Q: An arginine projects from a helix of the target, a GNAT-family acetyltransferase from Actinopolyspora, toward a nanobody binder. Both chains are numbered sequentially.

Target: MSVEIRKAERGEEQRLTWIQRQAWSPETSPAPPRPSGESIFDGHVEAGNVLVADASGLAVGFSKLVPLTTSSPRLAGTGDHVQQLHGLSVLPDHRGRGIARMMLAAVRAESLRRGATRVTLRVLGTNQRAMRLYRAAGYEVEGRLRGEFRIGDRFVDEVLMALELSS

Starting nanobody: EVQLVESGGGLVQAGGSLRLSCAASGFTVSSNVMYWYRQAPGKEREWVAAIPIGGSTEYADSVKGRFTISRDNSKNTVYLQMNSLKPEDTAVYYCNVYVALRGVGVRAYWGQGTQVTVSS

This is the structural model for those sequences.
């Protein structure tokens, strides 16, 4: 079985939301699981900013790769070199097969195609598995927001990581 | 025509060492994250080590402190130095890369694997 990374297509919204819900845990997100009827395309995030892991015609994982200037339009001209990686979800039954690593390779390749020199992300300080995954892909920690989220009775850090791209 | 060819596997007693090599062609190892995976009989393939384009090498918890991934860019080759081998390290070891084609069309490439057998 081969896996390919492609851009999402319109009409995939329900499948991608379902994937996110299956992959969700308190270790991966400070927010509650996305409701099952809600689109992963947050009104401003188009299918072209979503990368999908496709296993023989079926989406099994995805990640959002969003230009900084889409999230913050006032930064046009000064933030054009930055892409933001908003999550990375892989179905539990497809983990351990290198799919997340394939998606990170595609994130890098697409960011270079967009002319970016940086890809940024945020990860919970309690999510050591994800931080190891990102470090292996070349991301380095740039900052830590101590106690950024209250999850239950605990304060959880938010870790800021970035990938520098060489042109 | 991406190719990955592993070598250096064999039979070794527990506590011993082996060095695996992965000769690459059709792409440049210095421009890609390179990975080692292994697959024990009856088990799923699992990640072992990664060497990024820049930054620090990374390892699975089960091998950390015993295995070292490295590369020689002049030979377009990646290595896995395996020390203090245990019977549970017995597996076929695979070299792996994810290379982007046609925009975001990333493909996984795997070598044929090299068998490592650790006897007790």
């Amino acid at each position: 079985m081969s896996v390919e990374i492609r851009k999402a297509e319109r009409g995939e919204e329900q499948r991608l939301t379902w994937i996110q819900r299956q992959a969700w845990s308190p270790e991966t997100s400070p927010a509650p699981p996305r409701p099952s009827g809600e689109s992963i395309f947050d009104g401003h995030v188009e299918a072209g900013n979503v990368l999908v892991a496709d296993a023989s015609g079926l989406a099994v994982g995805f990640s959002k790769l969003v230009p900084l200037t889409t999230s913050s339009p006032r930064l046009a001209g000064t933030g054009d070199h930055v892409q933001q990686l908003h999550g990375l979800s892989v179905l539990p039954d497809h983990r351990g097969r290198g799919i997340a690593r394939m998606m990170l390779a595609a994130v890098r390749a697409e960011s270079l195609r967009r002319g970016a020199t940086r890809v940024t992300l945020r990860v919970l300080g309690t999510n050591q598995r994800a931080m190891r995954l990102y470090r292996a892909a070349g991301y380095e920690v740039e900052g830590r927001l101590r106690g950024e989220f209250r999850i239950g009775d605990r304060f959880v850090d938010e870790v800021l990581m970035a990938l520098e791209l060489s042109s | 025509e991406v190719q990955l060819v592993e070598s250096g596997g064999g039979l070794v007693q527990a506590g011993g060492s082996l060095r695996l090599s992965c000769a690459a062609s059709g792409f440049t190892v210095s421009s890609n994250v390179m990975y080692w995976y292994r697959q024990a009989p009856g088990k799923e393939r699992e990640w072992v080590a990664a060497i990024p384009i820049g930054g620090s090498t990374e390892y699975a918890d089960s091998v950390k402190g015993r295995f070292t991934i490295s590369r020689d860019n002049s030979k377009n080759t990646v290595y896995l130095q395996m020390n203090s081998l245990k019977p549970e390290d017995t597996a076929v070891y695979y070299c792996n890369v994810y290379v982007a084609l046609r925009g975001v069309g990333v493909r996984a490439y795997w070598g044929q694997g090299t068998q490592v057998t650790v006897s007790s």

How do they meet?

A: That arginine, Arg101, lies against the binder's Tyr35, Trp47 and Tyr98. The binder's CDR3 covers the same helix, while its CDR2 meets another around the target's Ala136. All structures and binding effects here come from computation, not measurement.

Q: Is a design with Val33Leu, Glu58Ser, Tyr98Leu and Val104Tyr a stronger binder than the start?

A: No, it is predicted to be far weaker, with no reliable pose. It gives up Glu58's salt bridge to the target's Arg135 and Tyr98's hydrogen bond to the target's Gly98 backbone, but no single mutation can be blamed.

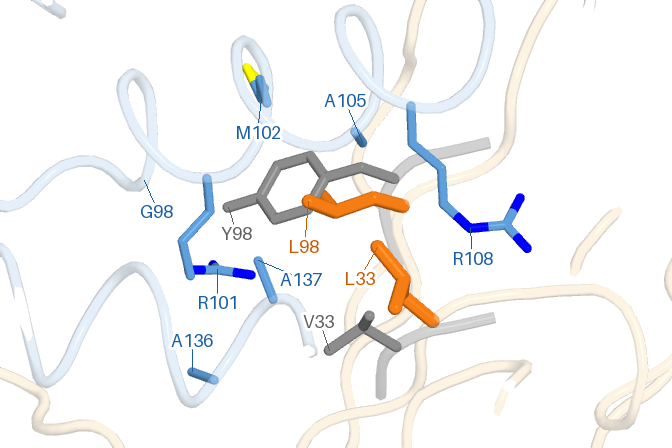
Tyr98Leu and Val33Leu near Arg101 and Ala137, with old side chains gray, new ones orange and target residues blue. Here and below, any dashes link polar atoms that lie close in one sampled model; only those that persist from model to model count as bonds in the text.

Q: Would Pro52Phe, Glu58Ser, Gly105Thr and Arg107Tyr be a gain or a loss?

A: A large predicted loss, leaving the pose uncertain. Serine cannot keep Glu58's salt bridge, and phenylalanine may crowd the target's Ala136, which Pro52 only grazes.

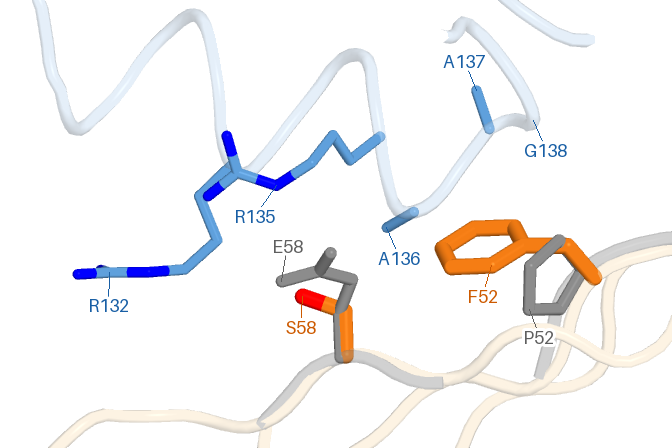
Pro52Phe and Glu58Ser overlaid on the earlier pose, near Arg135 and Ala136.

Q: Would Tyr98Asp hurt the binder's grip?

A: Yes, badly, in the model, and no dependable pose emerges. This CDR3 ring rests on the target's Gly98, Arg101 and Met102. Aspartate could pair with Arg101, but in this design that apparently cannot make up for the ring.

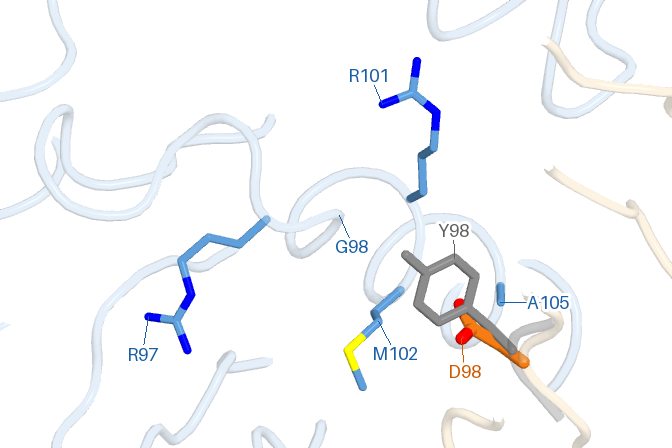
Tyr98Asp overlaid on the earlier pose, near Arg101 and Met102.

Q: Is Val106Leu likely to hurt the interaction?

A: Yes, predicted binding falls sharply, with no settled placement. Val106 in CDR3 fits against the target's Ala105 and Ala106, a flat helical patch that may lack room for leucine.

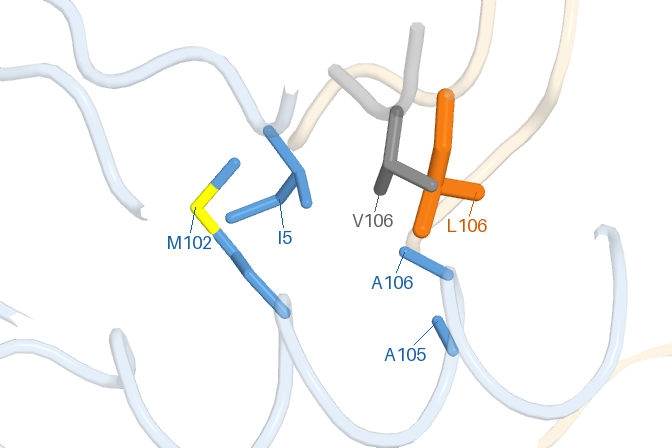
Val106Leu overlaid on the earlier pose, near Ala105 and Ala106.

Q: Would I regret ordering Val33Ile, Pro52Ser, Glu58Asp and Val104Gly?

A: Probably, since modelled binding is far worse and the pose unresolved. Val33 in CDR1 sits on the target's Ala137, and Glu58 lies along Arg135. Conservative swaps could disturb either fit, though their effects are entangled here.

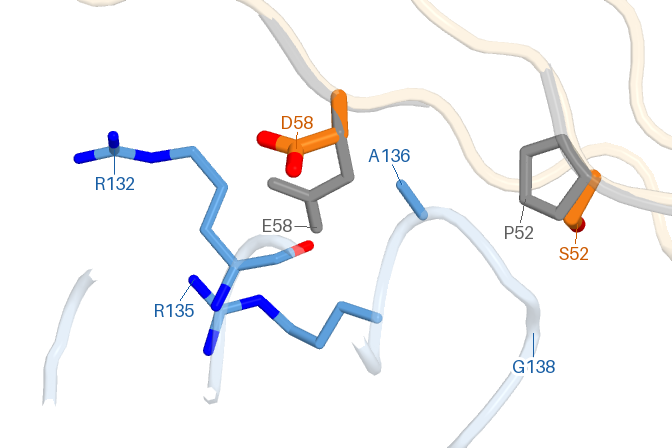
Glu58Asp and Pro52Ser overlaid on the earlier pose, near Arg135 and Ala136.

Q: Do Ser31Arg, Ile53Leu, Tyr98Phe and Arg107Lys make a stronger binder?

A: No, an equivalent one by prediction, so the start remains the current lead. Leu53 keeps isoleucine's contact with the target's Arg108. Phe98 loses the hydrogen bond but still covers Arg101 and Met102, suggesting that the hydroxyl is dispensable here.

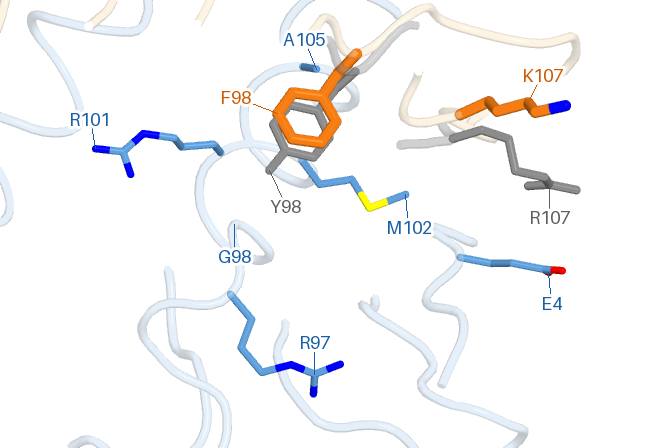
Tyr98Phe and Arg107Lys near Glu4, Arg101 and Met102.

Q: Would Gly105Leu be a gain or a loss?

A: A large predicted gain, and it becomes the current lead. This CDR3 glycine only brushes the target's Ile5, whereas leucine packs against Glu4, and the binder's Val104 now settles on Lys7. The added nonpolar surface probably anchors the loop along the target's first strand.

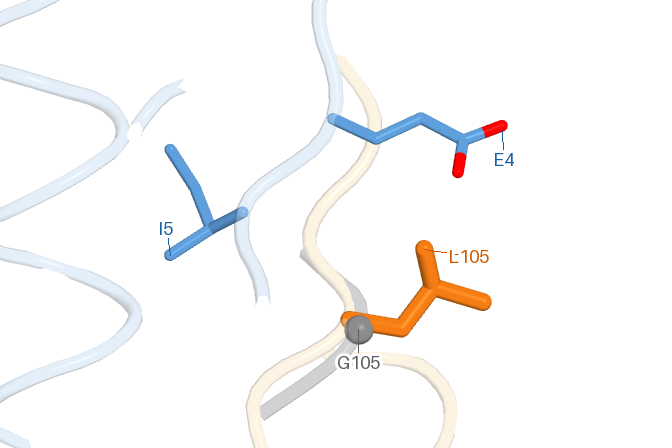
Gly105Leu beside the target's Glu4 and Ile5.

Q: Would Glu58Asp hurt the current lead's grip?

A: Yes, it is expected to weaken binding greatly. Glu58 in CDR2 packs on the target's Arg135 and Ala136 and pairs with Arg135's charge. Aspartate loses all this and touches Arg132 instead. The charge is unchanged, so reach seems to matter.

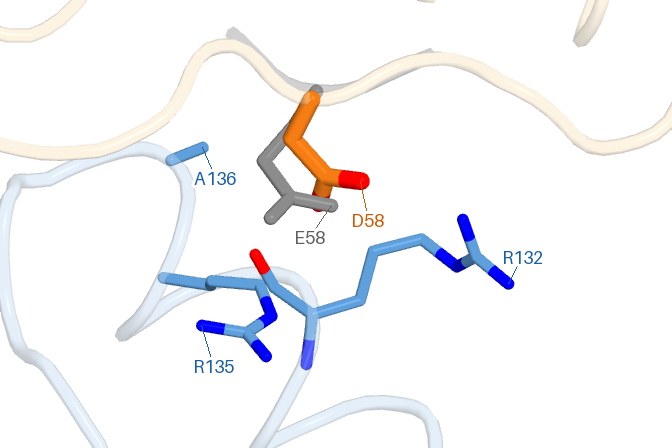
Glu58Asp near the target's Arg132, Arg135 and Ala136.

Q: Are Ser31Gly, Tyr59Phe, Tyr98Phe and Ala100Ser likely to hurt the interaction?

A: Yes, predicted binding is worse. Phe98 keeps the tyrosine's packing, and the other positions are peripheral. The binder's Arg107 gains a salt bridge to the target's Glu4, but Val33 slips off Ala137, which may explain the decline.

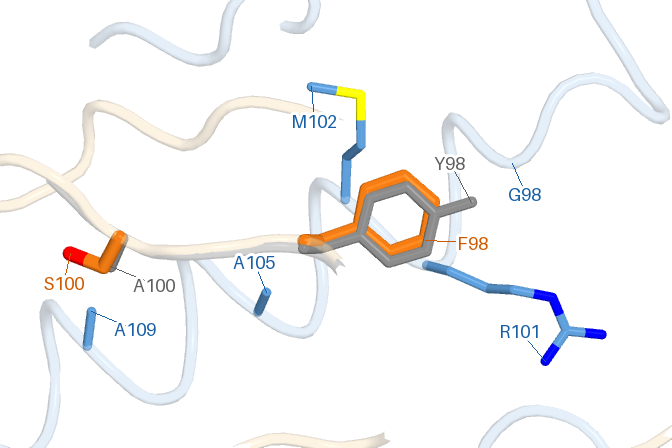
Tyr98Phe and Ala100Ser near Arg101, Met102 and Ala109.

Q: Would I regret ordering Val33Phe, Tyr98Leu, Val104Phe and Arg107Val?

A: Probably, as computed binding is far worse, without a trustworthy pose. Val104 nestles among the target's Arg6, Lys7, Leu51 and Glu110. A ring might not fit there or at the binder's position 33, but neither is isolated.

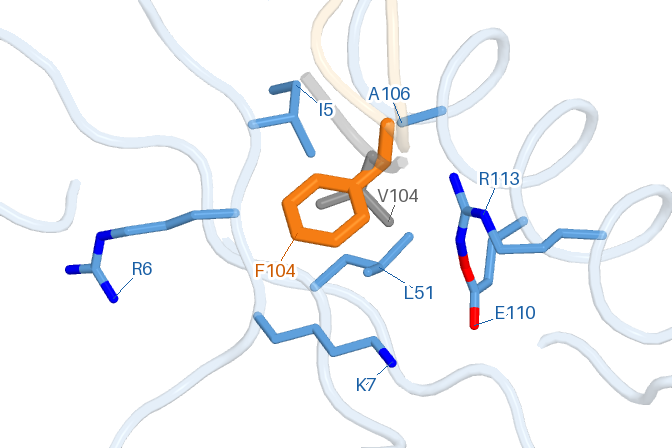
Val104Phe near the target's Arg6, Lys7, Leu51 and Glu110.

Q: Is the design with Pro52Ala, Ile53Gln, Tyr98Asp and Ala108Glu a stronger binder?

A: Yes, it is predicted to be stronger and becomes the current lead. Asp98 and Glu108, replacing a packed ring and a marginal alanine, both form salt bridges with the target's Arg101 and pack on Met102. The binder's Asn96 gains a hydrogen bond to Arg101 as Trp47 loses that contact, and Arg107 pairs with the target's Glu4. Ala52 and Gln53 largely keep their predecessors' contacts.

Tyr98Asp alone fares badly in the starting design, so its value evidently depends on context. The acids may cooperate around Arg101, but no mutation earns individual credit.

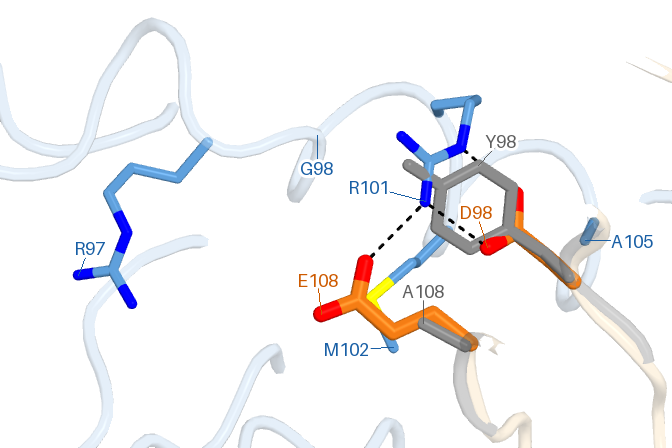
Tyr98Asp and Ala108Glu near the target's Arg101 and Met102.

Q: Would Ala52Asn be a gain or a loss?

A: A large loss in the model. This CDR2 alanine skims the target's Ala136, Ala137 and Gly138, while asparagine presses on Gly138. Closer contact need not help, and a larger polar group may sit poorly at this helix end.

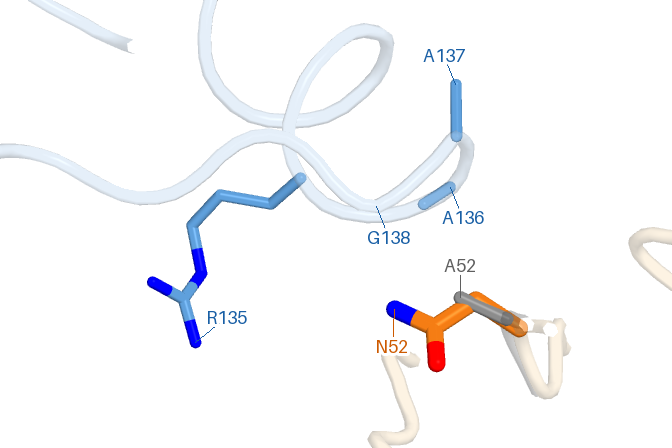
Ala52Asn near the target's Ala136, Ala137 and Gly138.

Q: Would Val33Ile hurt the grip?

A: Yes, severely, by prediction, and the pose becomes unreliable. Isoleucine adds just one carbon, suggesting that valine's fit against the target's Ala137 leaves little spare room.

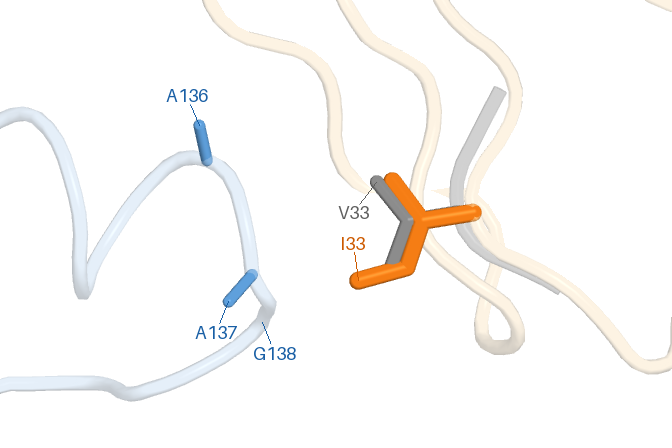
Val33Ile beside the target's Ala137.

Q: Are Val33Pro, Asp98Leu, Gly103Trp and Leu105Val likely to hurt the interaction?

A: Yes, modelled binding drops steeply, with no clear pose. Leucine cannot keep Asp98's salt bridge to the target's Arg101, and the residues packing on Ala137 and Glu4 change too. Any of these could contribute.

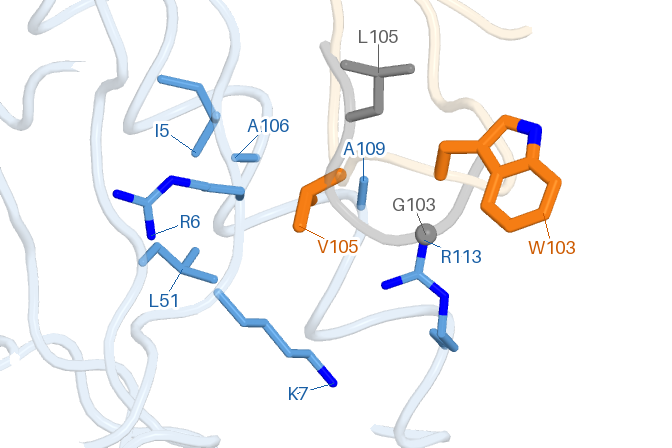
Leu105Val and Gly103Trp near Ile5, Lys7 and Ala109.

Q: Would I regret ordering Ser56Met?

A: Probably, because predicted binding is much worse and no convincing pose appears. Ser56 in CDR2 has only glancing contact with the target's Arg135 and Gly138, so the contacts do not explain this.

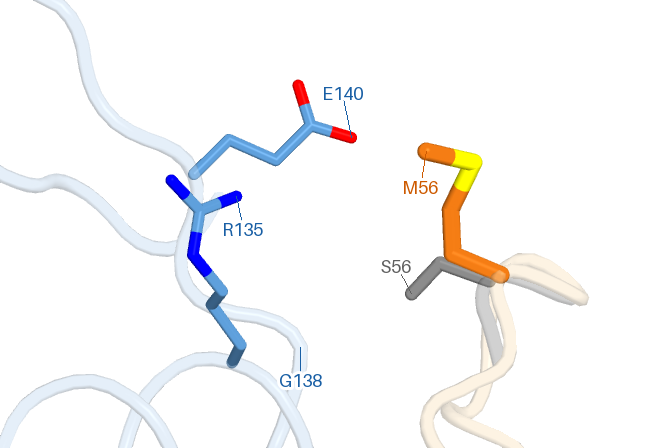
Ser56Met overlaid on the earlier pose, near Arg135 and Gly138.

Q: Do Glu58Val, Asp98Trp, Val106Leu and Glu108Tyr make a stronger binder?

A: No, a far weaker one by prediction, lacking a credible pose. The design removes the acids around the target's Arg101, shortens the side chain lying along Arg135, and repeats Val106Leu, unfavorable alone in the starting design.

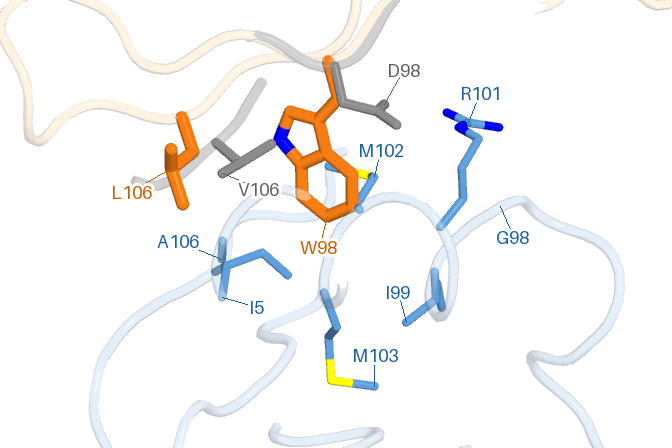
Val106Leu and Asp98Trp overlaid on the earlier pose, near Arg101, Met102 and Ala106.

Q: Which design is best overall?

A: The one carrying Gly105Leu plus Pro52Ala, Ile53Gln, Tyr98Asp and Ala108Glu. It is predicted to bind far better than the start, with a confidently modelled interface.

Final nanobody: EVQLVESGGGLVQAGGSLRLSCAASGFTVSSNVMYWYRQAPGKEREWVAAIAQGGSTEYADSVKGRFTISRDNSKNTVYLQMNSLKPEDTAVYYCNVDVALRGVLVREYWGQGTQVTVSS

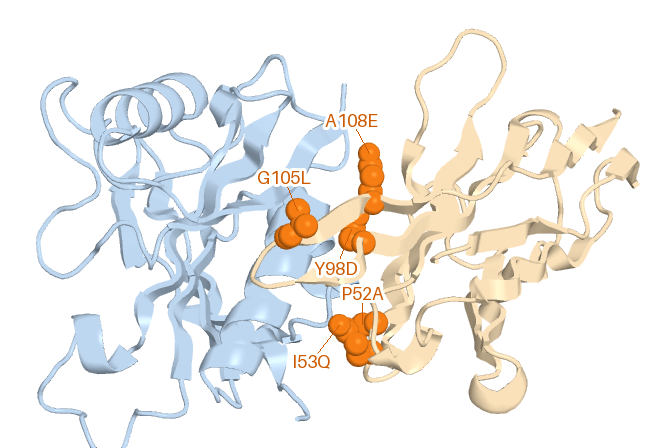
The final complex, with the target pale blue, the binder pale orange and side chains that differ from the start as orange spheres.

Q: What does this target want from a binder?

A: The predictions favor surrounding its Arg101 with partners: acids at binder positions 98 and 108, hydrogen bonds from Tyr37 and Asn96, and packing from Tyr35. Along its first strand they favor the binder's nonpolar Leu105 and Val104, with Arg107 pairing with the target's Glu4.

Its alanine patches appear to suit compact valines at binder positions 33 and 106. The binder's Glu58 supplies the length to reach Arg135 and Ala136, while Asp61 pairs with Arg132.

The predictions disfavor enlarging either of those valines, shortening Glu58, placing asparagine at 52 or methionine at 56, and trading the ring at 98 for aspartate without supporting mutations.